# A nanobody against a CopG-family ribbon-helix-helix protein

A histidine sits in a tight turn between two helices of the target, a CopG-family ribbon-helix-helix protein from the Rhizobium/Agrobacterium group. Leucines and a phenylalanine lie nearby, and an exposed strand runs toward the C-terminus. The binder is a nanobody of 126 residues. All the structures and outcomes here are inferred by computation, and none has been observed experimentally.

The target sequence: MHLAENDNAATLTLVTNEETVARYRALRKQLDVESDAELVDLALEARDHSSLRTAANATQTKMATSLSLTLPRETLATLAEERMRTGKSYEETIREALRMLASLALSEPAFTAIELAS

The starting nanobody: EVQLLESGGGLVQAGDSLRLSCAASGRTLIYSDKGWFRQAPGKEREFVAAIKWSGGSTYYADSVKGRFTISRDNAKNTVYLQMNSLKPEDTAIYYCAAVHIIGKTLYVPNENNDYWGQGTQVTVSS

Here is the predicted structure of the unmutated complex.
């Protein structure tokens, strides 16, 4: 894990697998999000719903691919709290969160998406 | 045992009010976001209202804004739909569902009865 800081954000570099990078890109396109922060925040929110759906354990492939995410301090603090509470690495937490979001947003035909008006 | 159970439907006159209840059992359903949906004869099921478990944010279809209110009582594991100023167009079977509200997107289970109640009929006569 590597962090690079600037004013209100830092770059988190994860060493992860090809499936996670591909999932990130597919979610970026499907959800039309404009930032790493937006996607990671949605993924972490989707992970909070894991009790509604017991996902089968994913088969782990070789960790040979880098994913760099520019995240605000608030999101990094959430990840740090999760690490302290669960013992999971940042990569493991984000990989699991992205998988949960994908199970909703990219899953066919399990869910229908409806845009909510505030 | 894991289920959603709707109640409170009935026959009412236009302009009347009615309160629907959705009781959840089982940890998975108790701590889920909830939505109300309705299906009139010959029509597709449509979204009515939703409420987040965390924070309690609420969302409404345009056709019911200002008339319907979704709320919850966590002590009873129950979500309510208060329906005021009912119109004949509100006639439908009303369904409660466990849903996922992620950002501004509602993800609705398509065909899994574990996440859907059996429905309660609301009939509004003119």
């Amino acid at each position: 894990m590597h962090l690079a800081e600037n004013d209100n954000a830092a770059t988190l570099t994860l060493v992860t697998n090809e499936e996670t990078v591909a999932r990130y890109r597919a979610l970026r396109k499907q959800l039309d999000v404009e930032s790493d922060a937006e996607l990671v925040d949605l993924a972490l929110e989707a992970r909070d719903h894991s009790s509604l759906r017991t996902a089968a354990n994913a088969t782990q492939t070789k960790m040979a691919t880098s994913l760099s995410l520019t995240l605000p301090r608030e999101t990094l603090a959430t990840l740090a709290e999760e690490r302290m509470r669960t013992g999971k690495s940042y990569e493991e937490t984000i990989r699991e969160a992205l998988r949960m979001l994908a199970s909703l947003a990219l899953s066919e035909p399990a869910f229908t998406a409806i845009e909510l008006a505030s | 045992e894991v289920q959603l159970l709707e109640s409170g439907g009935g026959l009412v006159q236009a302009g009347d009010s009615l309160r629907l209840s959705c009781a959840a059992s089982g940890r998975t359903l108790i701590y889920s976001d909830k939505g109300w949906f309705r299906q009139a004869p010959g029509k597709e099921r449509e979204f009515v209202a939703a409420i987040k478990w965390s924070g309690g944010s609420t969302y409404y279809a345009d056709s019911v804004k200002g008339r319907f209110t979704i709320s919850r009582d966590n002590a009873k594991n129950t979500v309510y739909l208060q329906m005021n100023s009912l119109k004949p167009e509100d006639t439908a079977i009303y369904y409660c569902a466990a849903v996922h509200i992620i950002g501004k997107t509602l993800y609705v289970p398509n065909e899994n009865n574990d996440y859907w109640g059996q429905g309660t009929q609301v009939t509004v006569s003119s």

Numbering is sequential along each chain, without any antibody scheme. Mutations are always in the nanobody, and each mutant is compared with the parent, the best design up to that point.

At the start, CDR3 residues 104, 106, 108 and 110 pair backbone to backbone with the target's Leu116, Ile114, Thr112 and Ala110, much as in an antiparallel sheet. The nanobody's His100 and Ile102 both touch the target's His49, and its Lys52 forms a salt bridge with the target's Glu45.

## The CDR3 strand and its neighbours

H100Y/K104R/T105R/L106M is superior to the starting design by the score and becomes the parent. Tyr100 rests against the target's His49, Leu52, Leu104 and Phe111, as the histidine did, but lacks the hydrogen bond to His49. The nanobody's Arg104 keeps the pairing with Leu116 and adds a hydrogen bond to that residue's backbone, while Met106 takes over the leucine's contacts with Ile114 and Leu116.

Thr105 touched the target's Ala113 and hydrogen-bonded to Glu115, whereas the longer Arg105 reaches the target's Leu31, lying against it and bonding to its backbone. The arginines' extra reach may help, but the four mutations cannot be judged separately here.

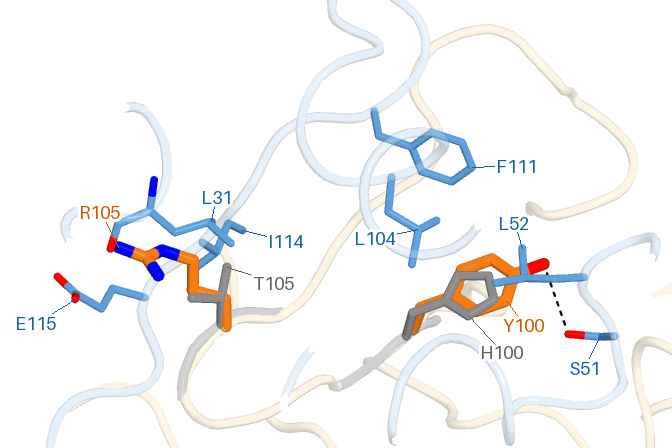
H100Y and T105R near the target's Leu31, Leu52, Leu104, Phe111 and Glu115, with old side chains gray, new ones orange and target residues blue. Here and below, any dashes link polar atoms that lie close in one sampled model; the discussion ignores those that don't recur across predictions.

By the score, Y59H/G103A/M106A is far inferior, and it is set aside. The mutant cannot be placed reliably, so only the old contacts offer clues. Tyr59 and Met106 both cover the target's Leu116, and the backbone of Gly103 bonds to Glu45. Alanine at 106 removes much of that hydrophobic cover, and a methyl group at 103 could strain a turn suited to glycine.

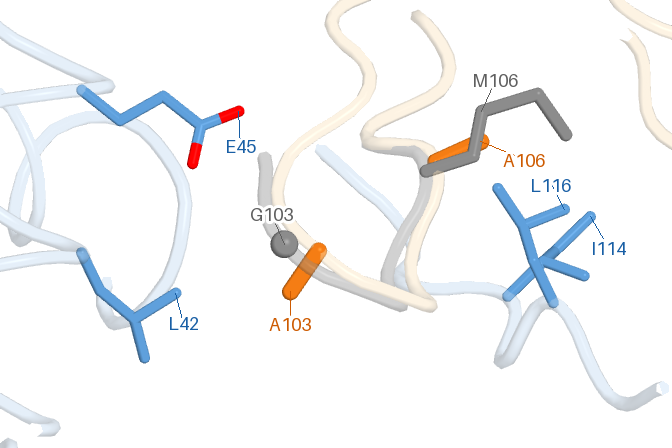
M106A and G103A laid onto the parent's pose, beside the target's Leu42, Glu45, Ile114 and Leu116.

The single CDR1 mutation S32D also proves far inferior and is not kept. Ser32 has no consistent partner on the target, and with aspartate the position of the whole nanobody becomes uncertain. The contacts do not explain so large an effect.

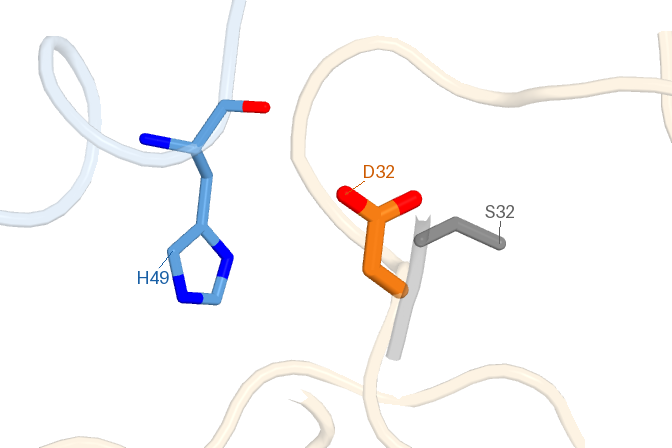
S32D near the target's His49.

Y59D/R105I/Y107L leaves the parent in place, being far inferior by the score. Asp59 still touches the target's Leu116 and bonds to the backbone of Ser118. Ile105 exchanges the target's Leu31 for Leu42, and Leu107 meets the same Leu104, Ala105, Phe111 and Ala113 as the tyrosine did. The nanobody's Arg104 even gains salt bridges with Glu38 and Glu115.

Against this, the backbone hydrogen bonds from Arg105 to the target's Leu31 and from Asn110 to the target's Pro109 disappear. Leucine may also fill the space at 107 less well than an aromatic ring. Whatever the cause, new salt bridges do not guarantee a better prediction.

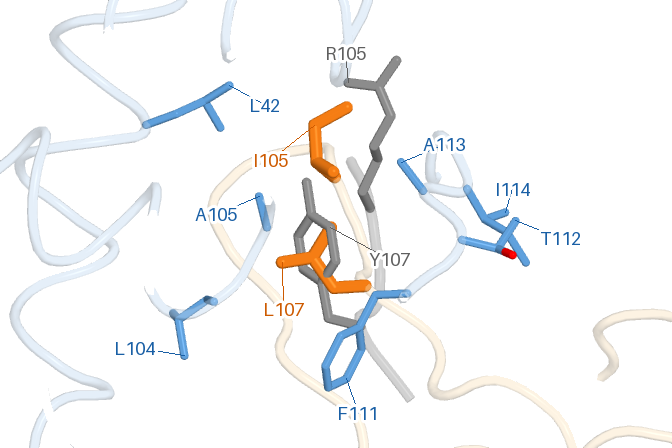
Y107L and R105I among the target's Leu42, Leu104, Ala105, Phe111 and Ala113.

L29F/R104K/R105T/M106L is far inferior too, and is dropped. No dependable complex emerges. Three of the mutations restore the starting strand, removing the arginines that bond to the backbone of the target's Leu116 and Leu31. Yet that strand was compatible with a defined complex at the start, so Phe29 or the combination may be responsible, even though the nanobody's Leu29 has no regular contact with the target.

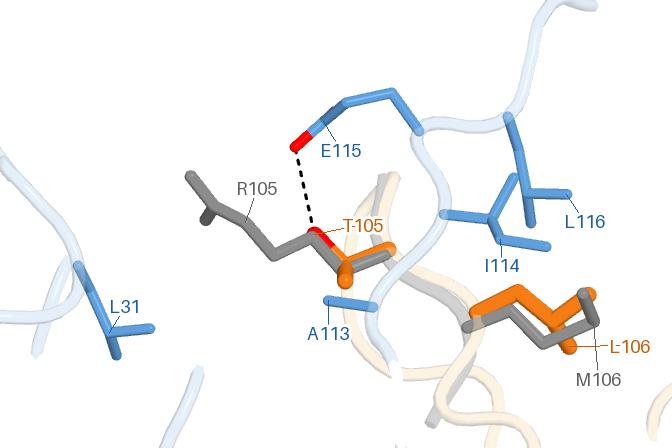
R105T and M106L beside the target's Leu31, Ala113, Ile114, Glu115 and Leu116.

## The rim of the site and the His49 turn

The score rates Y31D/S54R/N110Q superior, and all three mutations are carried forward. Gln110 preserves the asparagine's pairing with the target's Ala110 and its hydrogen bond to Thr112, and now also lies against Thr112, while giving up the target's Pro109. Ser54 had no lasting contact, but Arg54 reaches the target's Asp48, a natural partner for a positive side chain.

Neither tyrosine nor aspartate at nanobody position 31 holds a contact in these models, and Ile102 shifts from the target's His49 toward Leu101. A broader footprint is a plausible reason for the gain, though no single mutation can claim it.

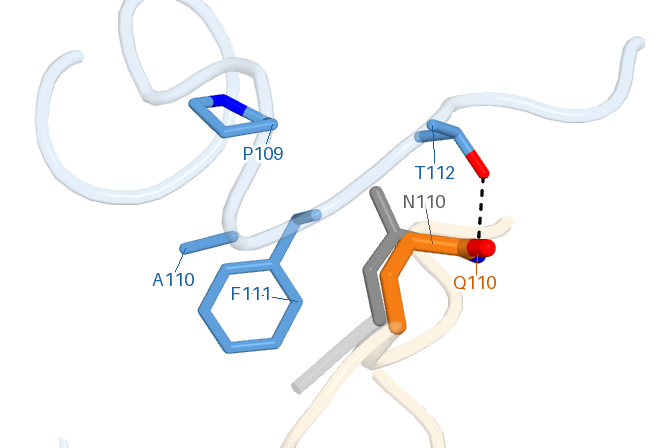
N110Q beside the target's Pro109, Ala110, Phe111 and Thr112.

Made on this new parent, S32D is superior by the score and is retained. Where serine had no partner, Asp32 hydrogen-bonds to the target's Ser51, although Ile102 loses touch with the target's Leu104. Ser51 lies at the start of a helix, a place that often suits a carboxylate.

The same mutation was far inferior before Y31D/S54R/N110Q, so its effect depends on that background. Perhaps the changed neighbour at 31, or the arginine at 54, settles CDR1 where the aspartate can find its partner.

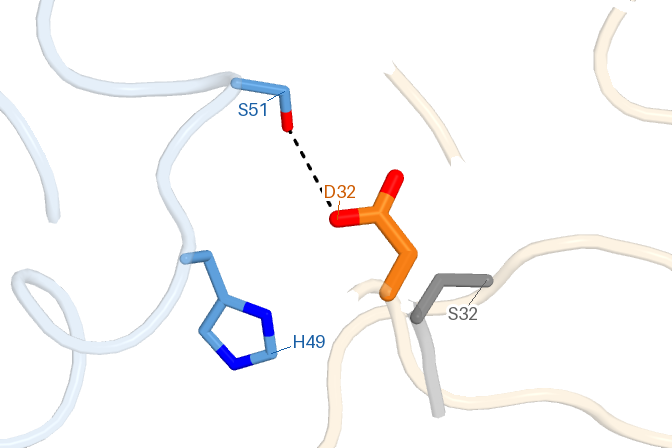
S32D beside the target's His49 and Ser51.

The reversion Y100H is about level with the parent, and tyrosine stays. In this parent Tyr100 hydrogen-bonds to the target's Ser51, whereas histidine bonds to His49. Both rings lie against the target's His49, Leu52, Leu104 and Phe111. Elsewhere Ile102 regains the target's Leu104, and Arg105 loses its bond to the target's Leu31. The shared ring packing seems to matter more than which hydrogen bond forms.

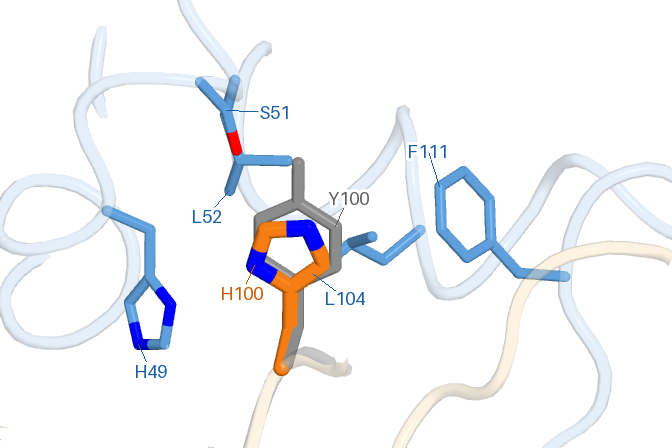
Y100H among the target's His49, Ser51, Leu52, Leu104 and Phe111.

## The hydrophobic surface between helices and strand

D32S/I102V/M106F/V108L comes out far inferior by the score and is discarded. Its placement is too uncertain to read new contacts. Serine undoes the favorable Asp32, and valine shortens Ile102, which touches the target's Leu42, Glu45, Ala46, His49 and Leu101. Met106 and Val108 both meet Ile114, where a rigid phenylalanine and a longer leucine might crowd the paired strands. Any of these could contribute.

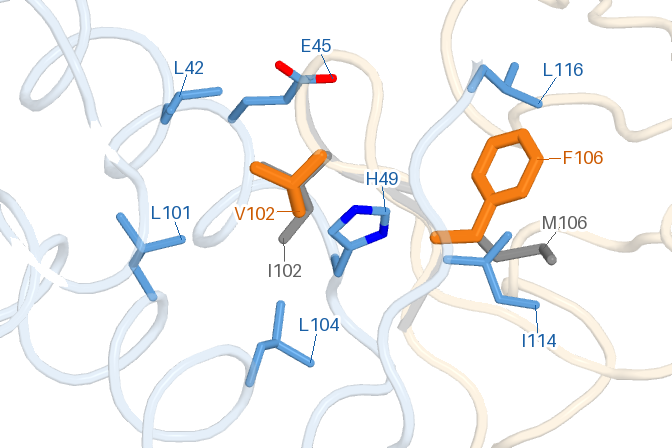
I102V and M106F near the target's Leu42, Glu45, His49, Leu101, Ile114 and Leu116.

Y107R alone yields a far inferior mutant, so Tyr107 remains. Here too the model fails to settle on a complex. The tyrosine lies among the target's Leu104, Ala105, Phe111 and Ala113, all nonpolar. Arginine probably replaces a well-fitting ring with a charge that has no partner there.

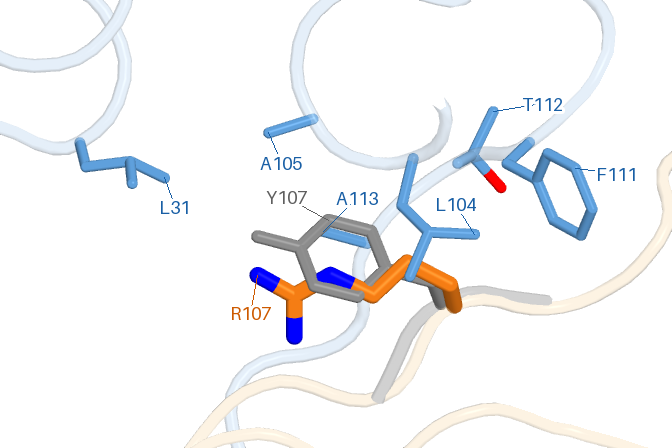
Y107R laid onto the parent's pose, among the target's Leu104, Ala105, Phe111 and Ala113.

With T28H/Y100W/R104W/Q110I the result is inferior by the score, and the parent stands. Thr28 only grazes the target's Ser51, and His28 has no regular contact. Trp100 keeps all the tyrosine's partners, but Tyr107 loses the target's Phe111, possibly because the larger ring competes for it.

Trp104 and Ile110 preserve the strand pairing and pick up the target's Ser118 and Pro109, respectively. However, the extra bond to the Leu116 backbone and the bond to Thr112 both go, which suggests that added nonpolar contact is a poor exchange at the ends of the strand.

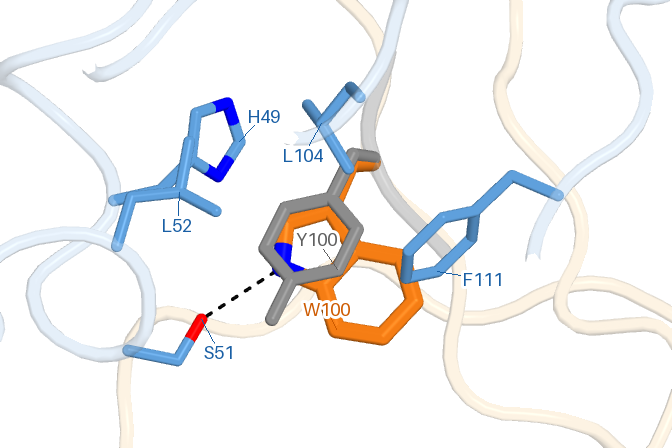
Y100W among the target's His49, Ser51, Leu52, Leu104 and Phe111.

D31T/D32E/Y100S is likewise inferior and goes no further. The nanobody's Asp31, which in this parent hydrogen-bonds to the target's Ser50, becomes a threonine with no such partner. Glu32 engages more than the aspartate did, bonding to His49, Ser51 and the backbone of Ser50 and Ser51, and touching Leu52. Ser100 bonds to His49 and still touches the target's Leu104, but no longer reaches Leu52 or Phe111. The new polar contacts apparently fail to make up for the lost ring, the lost Ser50 bond, or both.

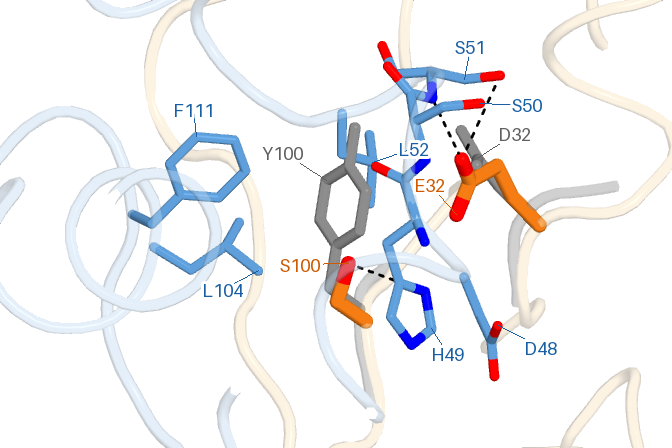
Y100S and D32E beside the target's His49, Ser50, Ser51, Leu52, Leu104 and Phe111.

## Around Leu116, Phe111 and Ser51

The score does not separate Y59L from the parent, which keeps its tyrosine. Leucine touches the target's Leu116 just as tyrosine does. The nanobody's Phe47 and Ile101 lose that residue and Gln110 loses Phe111, while Asp31 gains contacts with the target's His49 and Ser50. Position 59 thus seems able to do its job without an aromatic ring.

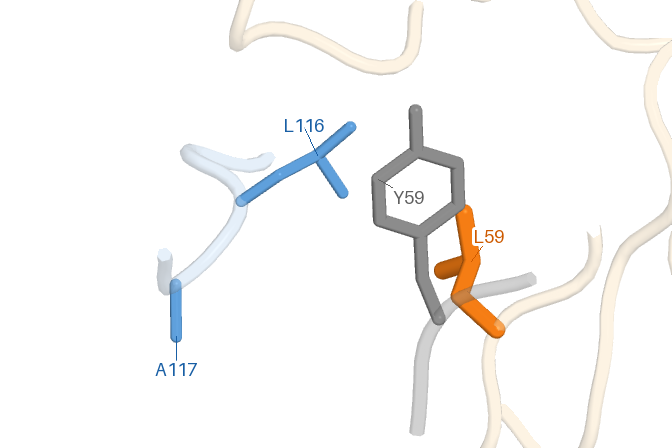
Y59L beside the target's Leu116 and Ala117.

P109L is inferior by the score, so the nanobody keeps Pro109. Leucine retains the contact with the target's Phe111 and adds Ala110, and Ile102 regains the target's Leu104. But Val108 loses Ile114, Gln110 no longer rests against Ala110, and Arg54 loses the salt bridge it makes with Asp48 in the parent. These scattered losses suggest that proline's constrained backbone helps hold CDR3 in shape.

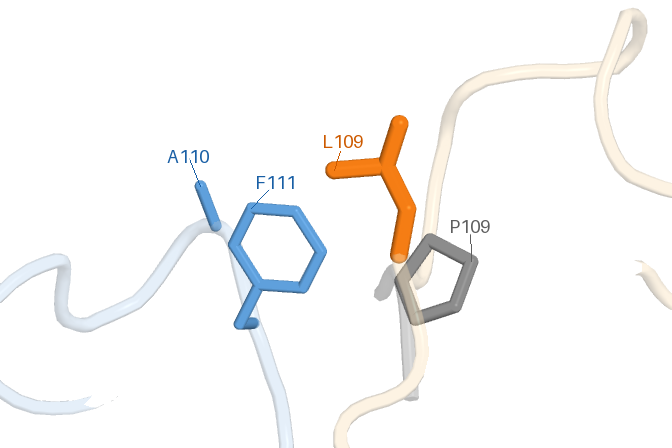
P109L beside the target's Ala110 and Phe111.

Y100F is essentially unchanged by the score and does not replace the parent. Phenylalanine keeps the target's His49, Leu52, Leu104 and Phe111 but cannot bond to Ser51. Gln110 also loses its contacts with Phe111 and Thr112. Together with Y100H, this indicates that the tyrosine hydroxyl is dispensable.

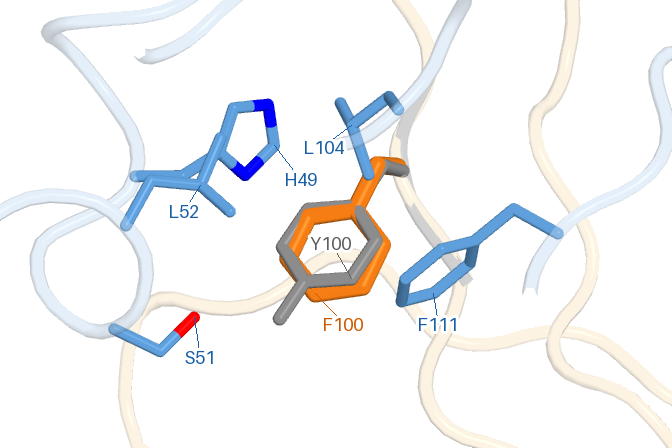
Y100F among the target's His49, Ser51, Leu52, Leu104 and Phe111.

For D31G/Y59W/Y100K the verdict of the score is far inferior, and the mutant is rejected. No trustworthy arrangement is found. Glycine removes the bond to the target's Ser50, tryptophan adds bulk beside Leu116, and lysine brings a charge to the largely nonpolar pocket around position 100. The lysine is a reasonable suspect, but it is not tested alone.

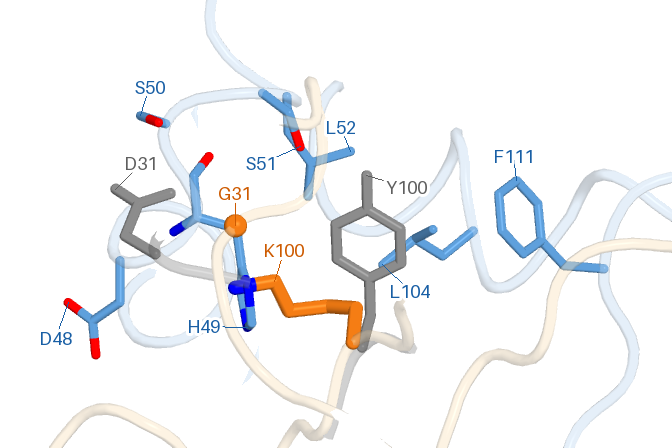
Y100K and D31G laid onto the parent's pose, near the target's His49, Ser50, Ser51, Leu52, Leu104 and Phe111.

## What this target asks of a binder

The best design carries Y31D/S32D/S54R/H100Y/K104R/T105R/L106M/N110Q. It is far superior to the starting nanobody by the score, and its interface is predicted with confidence.

Its sequence: EVQLLESGGGLVQAGDSLRLSCAASGRTLIDDDKGWFRQAPGKEREFVAAIKWRGGSTYYADSVKGRFTISRDNAKNTVYLQMNSLKPEDTAIYYCAAVYIIGRRMYVPQENNDYWGQGTQVTVSS

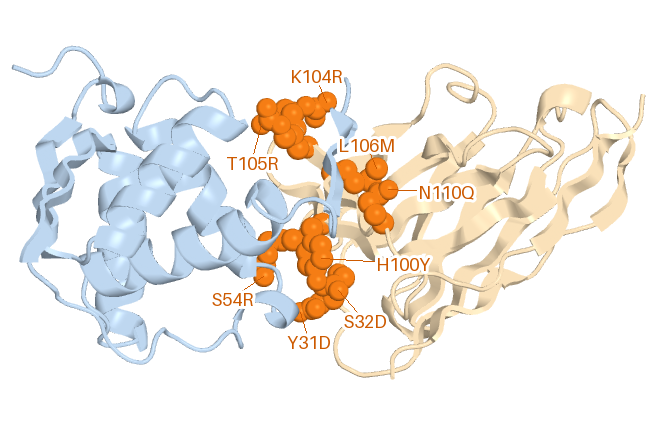
The whole final complex, with the target pale blue, the nanobody pale orange and the side chains that differ from the start as orange spheres.

The predictions favor a CDR3 strand paired with the target from Ala110 to Leu116. Nonpolar side chains at nanobody positions 106 and 108 cover Ile114, positions 47, 59, 101 and 106 surround Leu116, and proline is preferred to leucine at 109. The target's Leu104 and Phe111 are best met by two rings: tyrosine at 107, and tyrosine, phenylalanine or histidine at 100. Ile102 lies against the helix bearing Leu42 and Ala46, with Gly103 beside it.

At the rim, the models favor polar partners. The nanobody's Asp31 and Asp32 bond to the target's Ser50 and Ser51, though Asp32 helps only in the Y31D/S54R/N110Q background. Lys52, Arg54 and Arg105 pair with the target's Glu45, Asp48 and Glu115 in the final model, while Arg104 and Gln110 hydrogen-bond at the two ends of the strand.

The clearest things to avoid are arginine at 107 and replacing the proline at 109 with leucine. On weaker evidence from combined mutations, the predictions also disfavor a small or charged residue at 100, trimming 102 or 106, and trading the hydrogen bonds at the strand's ends for hydrophobic bulk.